Biochemist: How does the starting nanobody sit on its target, a DUF3168 domain-containing protein from Bacillales?

The target is: MDFEEALRAELVTIDGLSNKVFPLNATEGTKPPYIIYVSSEGIQDKTLDGYQSNKEAPCEINIVHNSYENLKSMTKQVLDKIVSFEGRVIGKDGPFIQELSYDKPIELYENEISAYRSVINFTVNF

The starting design is: DVQLVESGGGLVQPGGSLRLSCAASGRTDSVAILGWFRQAPGKEREFIGAIDYDGDHTYYALSEYGRFTISRDNSKNTLYLQMNSLRPEDTAVYYCAAQNEGYIGKEGKWEYWGQGTLVTVSS

Computed backbone of the complex, before any changes:
């Protein structure tokens, strides 16, 4: 299981999100709440497995909700989940997360869907 | 490379309006998201909002919501920031920025920056 598959497998365990976690974009017609994740895989040569000091994966999680109060609550649950990654294998057979760091969530309003969005940027080493 | 040039800054009275422009040129076909930032003297650079390259979605920092509007010229590589009900606290250098990756976040993920255009709100 690669990192993105493992990330999704972990996020769907959060209450209310079992069918609401999407890569890049939500399925058309999906109503909030939902989560979108974006990750750029280590773009450097895959032949560097096990030799490189720069196996970093920057990730962005976007939480979308119609209610600001519920957005804050879900953001907390997502943060708690990703903090739990450090020092374990994520997903069923995913990568072992050696280190994790994250930025303070950024709160936005997305005009076209009249919804609140919370953006969590984090970086994992594995 | 992507080149960004802001214009439209100047002196405006409190309560006034101003529209800033950002002309994007170069390898703009790789740009995923365009955004506006500002920096007041002695303060950190502040995110205002962003628009994805296709123009389908606009995103606004909650602290700036309601007075500013981001838009694009679909036939040209021009980004706009419409600012209404301006206040002296809006005095800052305004920057246009772009990134190839589509991350919405802090300035460290934005790869290309303009040189800025000064907006002064004063009577």
């Amino acid at each position: 299981m690669d990192f993105e598959e493992a990330l999704r497998a972990e996020l769907v365990t959060i209450d209310g999100l079992s069918n609401k976690v999407f890569p890049l974009n939500a399925t058309e017609g999906t109503k909030p709440p939902y989560i979108i994740y974006v990750s750029s895989e280590g773009i450097q040569d895959k032949t560097l497995d096990g030799y490189q000091s720069n196996k970093e994966a920057p990730c962005e999680i976007n939480i979308v909700h119609n209610s600001y109060e519920n957005l804050k609550s879900m953001t907390k649950q997502v943060l708690d989940k990703i903090v739990s990654f450090e020092g374990r294998v994520i997903g069923k057979d995913g990568p072992f997360i050696q280190e994790l760091s994250y930025d303070k969530p950024i709160e936005l309003y997305e005009n076209e869907i009249s919804a609140y969005r919370s953006v969590i940027n984090f970086t994992v080493n594995f | 490379d992507v080149q960004l040039v802001e214009s439209g800054g100047g002196l405006v009275q409190p309560g006034g309006s101003l529209r800033l422009s950002c002309a994007a040129s170069g390898r703009t076909d790789s740009v995923a998201i365009l955004g506006w930032f500002r920096q007041a003297p002695g303060k950190e650079r502040e995110f205002i909002g962003a628009i994805d390259y296709d123009g389908d979605h606009t995103y606004y920092a909650l602290s700036e919501y309601g007075r500013f509007t981001i838009s694009r010229d679909n036939s040209k590589n021009t980004l706009y920031l419409q600012m209404n009900s301006l206040r002296p606290e809006d005095t800052a250098v305004y920057y246009c920025a772009a990134q190839n990756e589509g991350y919405i976040g802090k300035e460290g993920k934005w790869e290309y920056w303009g040189q800025g255009t000064l907006v002064t709100v004063s009577s």

Structural biologist: Every structure and binding effect we discuss is computed, not measured. Numbering is sequential along each chain, with no antibody scheme.

The nanobody's CDR2 and nearby framework lie along a target strand and the loop after it. Binder Thr58, Tyr60 and Leu62 pair backbone to backbone with target Asn111, Tyr109 and Glu107, respectively. CDR3 reaches across other strands, meeting target Val38, Ser40, Glu60 and Asn121.

Biochemist: What does the CDR3 mutation I104L do?

Structural biologist: It scores above the start and becomes the parent, the design we build on. Leu104 keeps the backbone hydrogen bond to target Glu60 and adds packing against target Leu108 and Val119. Binder Lys106 also gains a salt bridge to target Asp103. Moving the side chain's branch away from the backbone may help the loop settle.

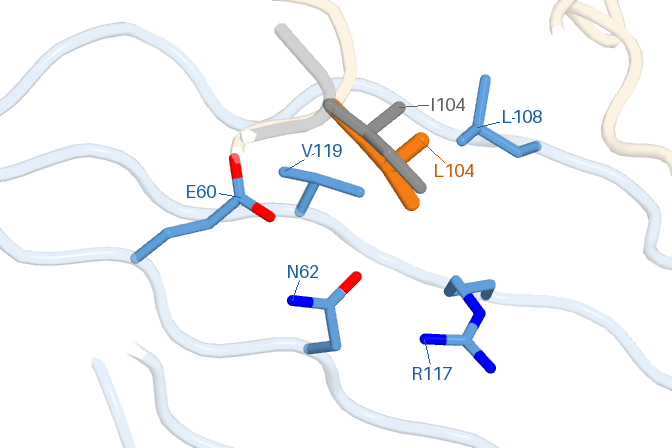
I104L, with the old side chain gray, the new one orange, and target residues including Glu60, Leu108 and Val119 blue. Throughout, dashed lines are the polar contacts of just the one model drawn; a bond that most other predictions lack is treated as absent in the text.

Biochemist: And Y103F/K109W?

Structural biologist: Predicted affinity is higher, so both are kept. Phe103 touches target Val38 as well as Glu60. In the parent, Lys109 only grazes target Pro58, whereas Trp109 rests against Pro58, Cys59 and Glu60. Binder Tyr65 and Lys106 also gain hydrogen bonds. The broad indole plausibly covers this surface better, but I can't credit either mutation alone.

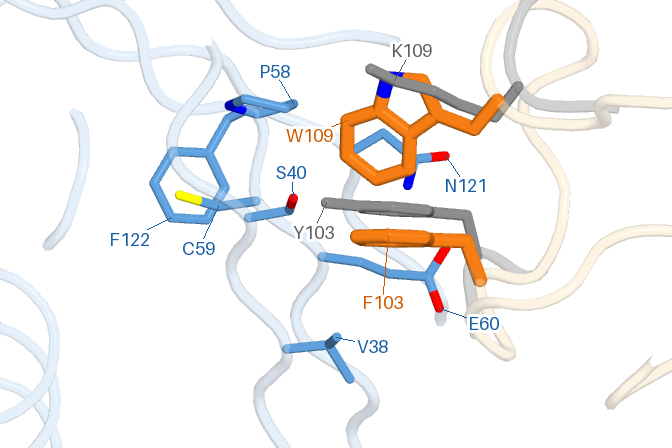
Y103F/K109W with target Val38, Pro58, Cys59 and Glu60.

Biochemist: What about D56G/G105V?

Structural biologist: That pair comes out ahead in the prediction and is carried forward. Binder position 56 remains at the fringe, near target Glu112. Gly105 makes little contact, but Val105 nestles against target Ile106, Leu108 and Val119 while its backbone hydrogen-bonds to Glu60. Covering that hydrophobic patch is the likelier explanation, although removing an acid near Glu112 could contribute.

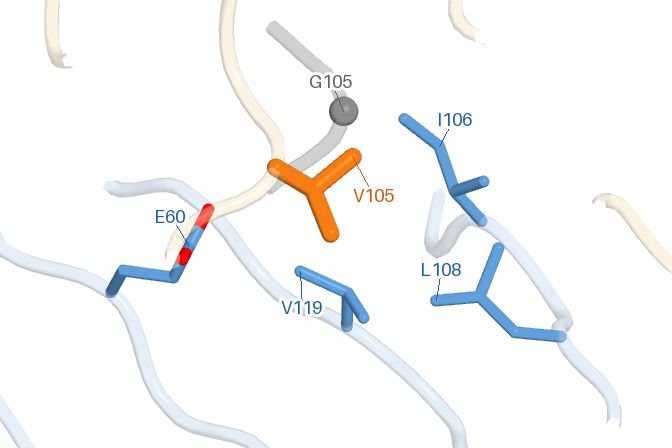
G105V with target Glu60, Ile106, Leu108 and Val119.

Biochemist: How does L104E fare?

Structural biologist: It brings a large predicted loss. In this parent, Leu104 now only brushes target Glu60. Glu104 presses against target Val38 and Glu60, putting two negative charges close together, and their repulsion probably outweighs the added contact. Leucine stays.

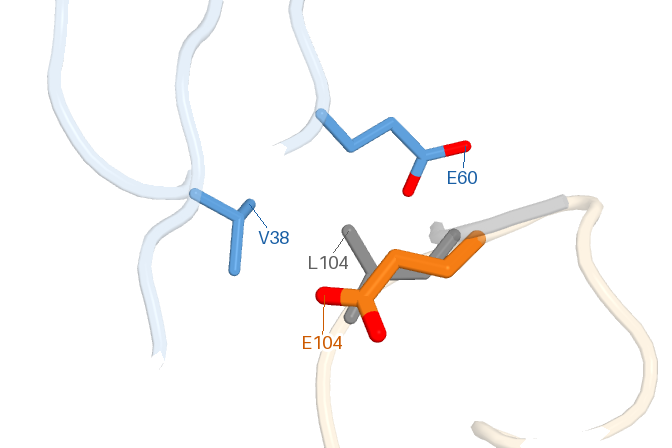
L104E with target Val38 and Glu60.

Biochemist: And V105N, next door?

Structural biologist: It scores below the parent. Asn105 still touches target Ile106 but loses Leu108, Val119 and the backbone bond to Glu60. Asparagine is close to valine in size, so its polar amide seems a poor match for the patch.

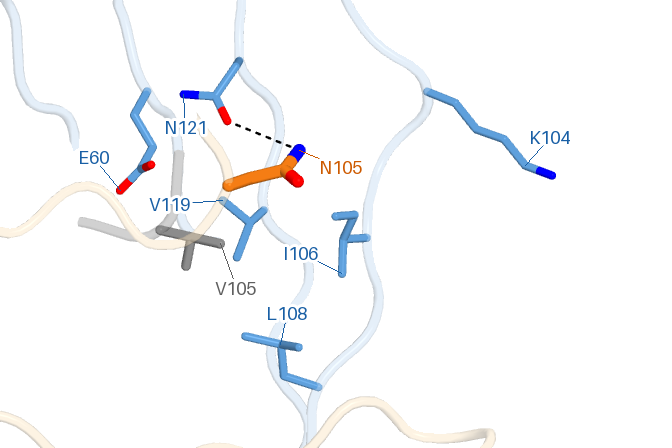
V105N with target Glu60, Ile106, Leu108 and Val119.

Biochemist: What happens with Y59R/W109Y?

Structural biologist: Predicted affinity is lower, and neither is kept. Arg59 forms a salt bridge with target Glu110 but also approaches the target's positive Arg117. Tyr109 gives up tryptophan's packing on target Ser40 and Pro58 and its hydrogen bond to Asn121. Either the repulsion or the lost coverage could outweigh the new bridge.

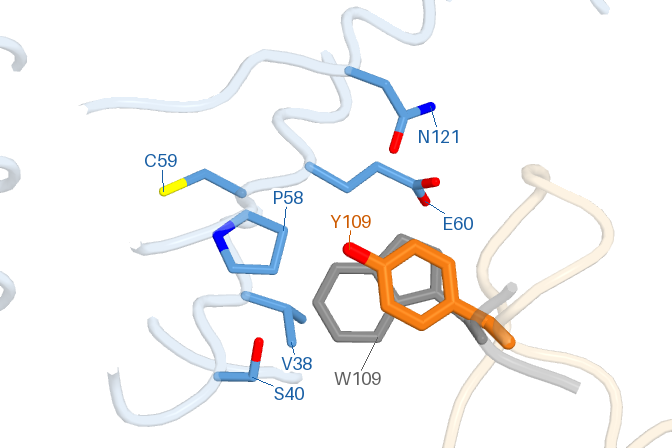
W109Y with target Ser40, Pro58, Glu60 and Asn121.

Biochemist: What does T58A do in CDR2?

Structural biologist: It comes out behind in the prediction. Ala58 preserves the backbone bonds with target Asn111 and Glu112, but it lacks the hydroxyl that threonine offers Glu112. That side-chain hydrogen bond appears to matter, and threonine stays.

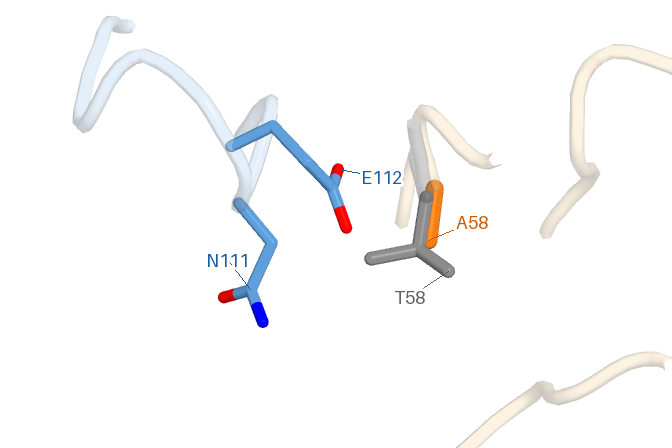
T58A with target Asn111 and Glu112.

Biochemist: And H57T/W109Q?

Structural biologist: This design scores below the parent. Thr57 touches target Glu110 without histidine's hydrogen bond, and loses the packing on Glu112. Gln109 merely skims target Ser40 and Pro58. Binder Phe103 picks up target Pro58 and Cys59, but both mutated sites lose contacts, so either could be responsible.

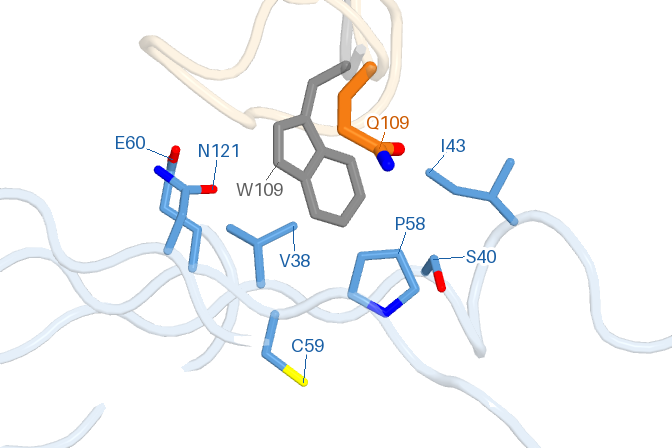
W109Q with target Ser40, Pro58 and Asn121.

Biochemist: How about L104W?

Structural biologist: The prediction is essentially unchanged, so the parent stands. Where leucine hardly reaches the target, Trp104 spreads over its Val38, Ser39, Pro58, Cys59 and Glu60. The contacts don't explain why that brings no gain, but the position evidently has room for bulk.

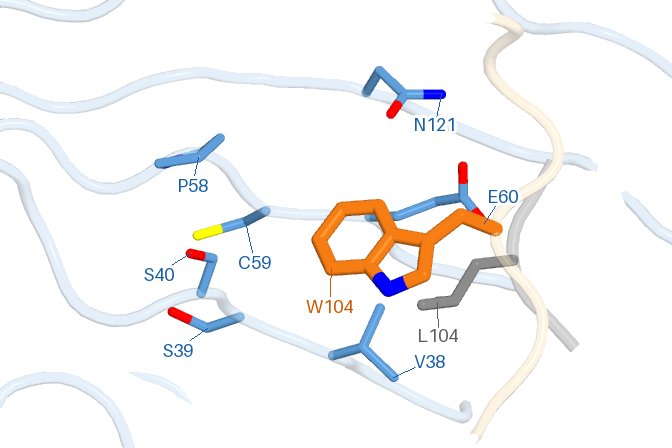
L104W with target Val38, Ser39, Pro58, Cys59 and Glu60.

Biochemist: What comes of D52I/H57T?

Structural biologist: A large predicted loss. Thr57 scarcely reaches target Glu110 and Glu112, both of which histidine engages. Binder position 52 has no consistent target contact before or after. Asp52 might support the shape of CDR2, but the contacts can't show that, and its effect isn't isolated.

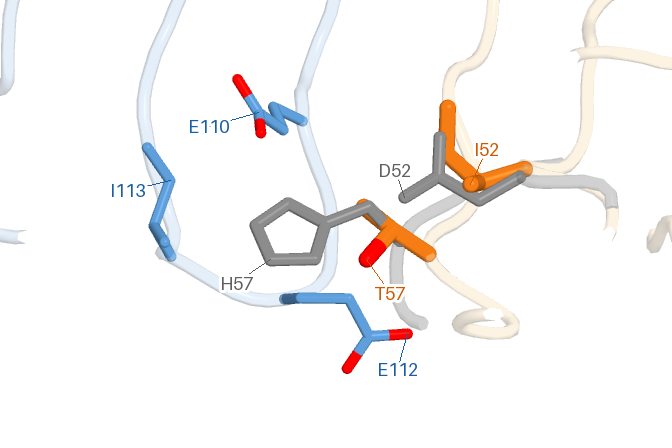
D52I/H57T with target Glu110, Glu112 and Ile113.

Biochemist: And K106S/W109Q?

Structural biologist: It scores about level with the parent and isn't adopted. Ser106 trades the salt bridge to target Asp103 for hydrogen bonds to Glu60 and Asn121, including a backbone bond to Glu60. Gln109 retains target Pro58 but loses Ser40 and Asn121. The serine's new bonds may offset the missing tryptophan.

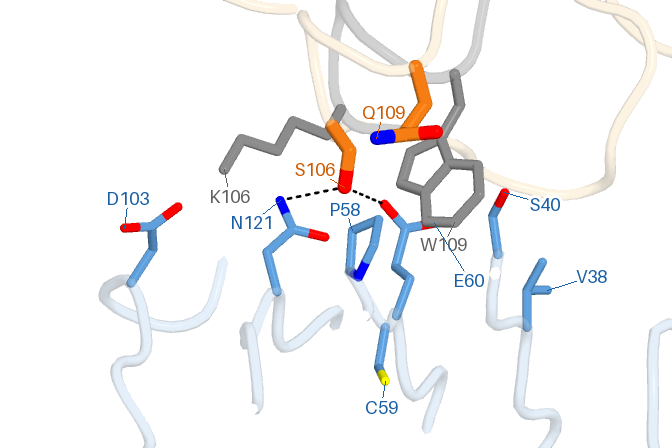
K106S/W109Q with target Pro58, Glu60, Asp103 and Asn121.

Biochemist: What does L104D give?

Structural biologist: Predicted affinity is far lower. The complex can't be modelled reliably, so there are no new contacts to interpret. Since glutamate also fares badly here while tryptophan is tolerated, I suspect repulsion from target Glu60.

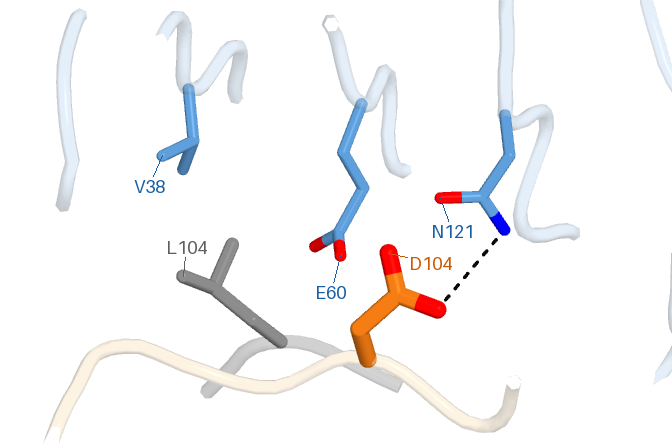
L104D with target Val38, Glu60 and Asn121.

Biochemist: How does F103L/V105A compare?

Structural biologist: It falls behind the parent in the prediction. Leu103 lies against target Val38 and Glu60, where this parent's Phe103 makes only glancing contact. Ala105 keeps target Ile106 and Val119 but loses Leu108 and the backbone bond to Glu60. Alanine may be too small for the patch, though the paired mutation leaves that uncertain.

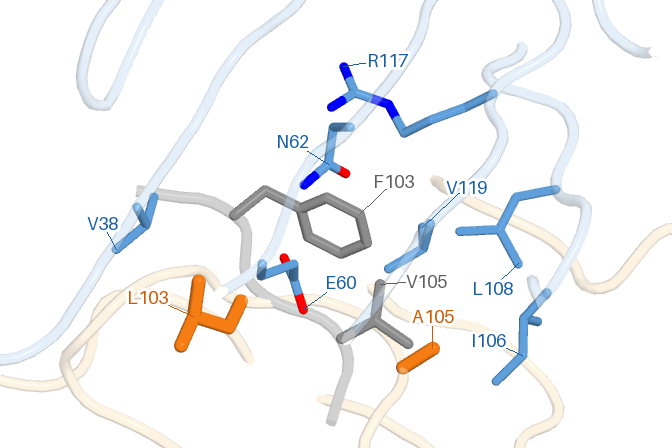
F103L/V105A with target Val38, Glu60, Ile106, Leu108 and Val119.

Biochemist: And V105K?

Structural biologist: It scores far below the parent. Valine's packing and backbone bond disappear, leaving Lys105 in faint contact with target Glu60, Ile106 and Asn121. A nearby glutamate doesn't guarantee a salt bridge, and a long, charged side chain probably can't settle on this nonpolar spot.

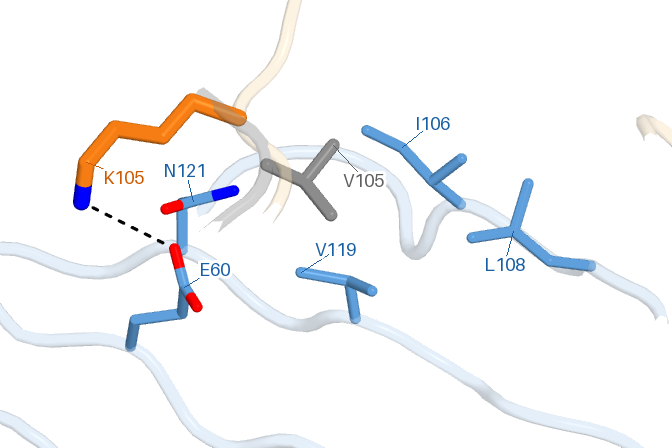
V105K with target Glu60, Ile106, Leu108, Val119 and Asn121.

Biochemist: What about G56A?

Structural biologist: Predicted affinity is about the same, and glycine stays. Either residue only brushes target Glu112, so an added methyl seems to matter little at this edge.

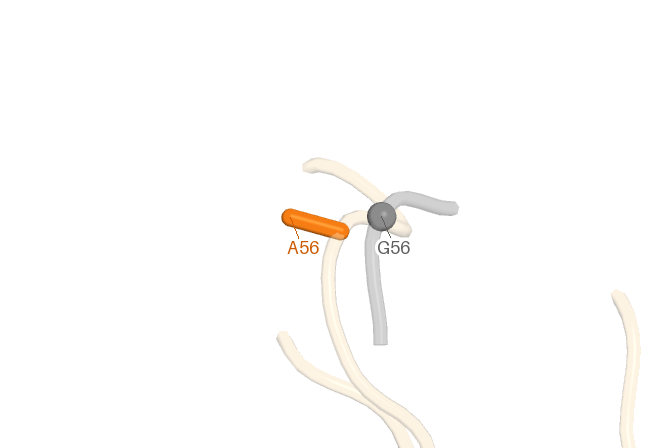
G56A, with no target residue near enough to draw.

Biochemist: And F103R/V105L?

Structural biologist: That design comes out far behind in the prediction. Arg103 hardly engages target Ser40 or Glu60. Leu105 holds target Val119 but loses Ile106, Leu108 and the backbone bond to Glu60. This suggests that shape matters at 105 as well as hydrophobicity, although the arginine may share the blame.

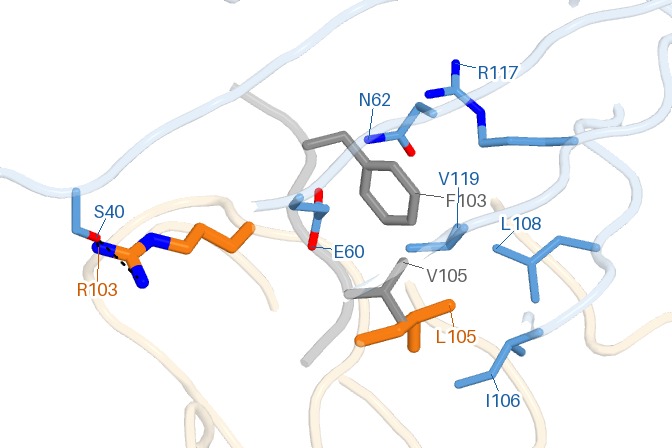
F103R/V105L with target Ser40, Glu60, Ile106, Leu108 and Val119.

Biochemist: What does K106N do?

Structural biologist: It gives a predicted gain and becomes the parent. Asn106 loses the salt bridge to target Asp103, stays against Asn121 and adds a backbone hydrogen bond to Glu60. Binder Trp109 gains a hydrogen bond to that glutamate too. Exposed salt bridges are often worth little, and the shorter, neutral residue may let the loop seat better.

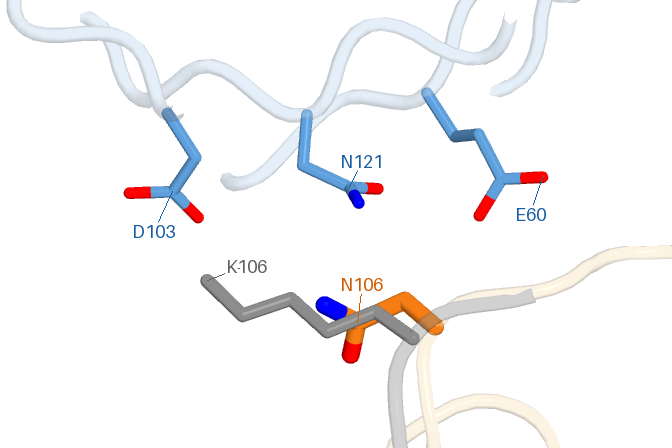
K106N with target Glu60, Asp103 and Asn121.

Biochemist: And N106S/W109R?

Structural biologist: It scores below that parent and is dropped. Ser106 keeps the backbone bond and adds hydrogen bonds to target Glu60 and Asn121. Arg109, however, offers just a hydrogen bond to target Ser40, where tryptophan covers Val38, Ser39, Ser40 and Glu60. Binder Leu62 and Phe103 also lose their packing on target Leu108. The added polar bonds apparently don't repay the lost packing.

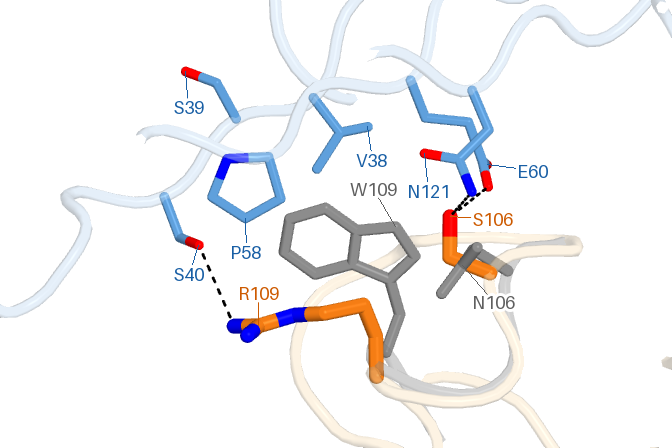
N106S/W109R with target Val38, Ser39, Ser40, Glu60 and Asn121.

Biochemist: Which design is best overall?

Structural biologist: The one carrying D56G/Y103F/I104L/G105V/K106N/K109W. It scores far above the start, and its interface is predicted with confidence.

Its sequence is: DVQLVESGGGLVQPGGSLRLSCAASGRTDSVAILGWFRQAPGKEREFIGAIDYDGGHTYYALSEYGRFTISRDNSKNTLYLQMNSLRPEDTAVYYCAAQNEGFLVNEGWWEYWGQGTLVTVSS

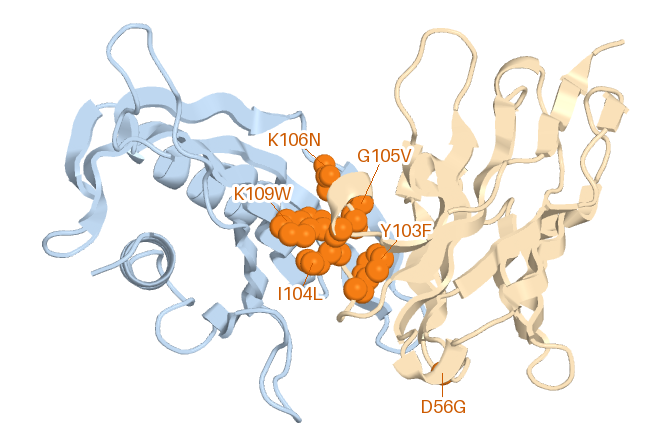
The final complex, with the target pale blue, the binder pale orange and side chains that differ from the start as orange spheres.

Biochemist: So what does this target want from a binder?

Structural biologist: The predictions favor a hold on two regions. One is the target stretch from Glu107 to Ile113, where binder Tyr60 and Leu62 pair with the backbone, and Phe47, Leu62 and Tyr65 supply packing. There they favor keeping the Thr58 hydroxyl for target Glu112, and probably His57 and Tyr59 beside target Glu110, although those two change only in paired mutations.

The other surrounds target Glu60 and the hydrophobic patch of Ile106, Leu108 and Val119. Here the predictions favor a compact, nonpolar valine at binder position 105 and a neutral, polar asparagine at 106, both making backbone bonds to Glu60. Position 104 suits an uncharged, hydrophobic residue, with leucine and tryptophan about equal. Paired mutations point to a broad tryptophan at 109 and, less clearly, phenylalanine at 103.

They disfavor acids at 104, asparagine or lysine at 105, and giving up Trp109 without compensation. Extra contacts or a new salt bridge alone don't ensure a predicted gain. The best-scoring design meets Glu60 with neutral hydrogen-bond donors and surrounds it with well-fitted nonpolar side chains.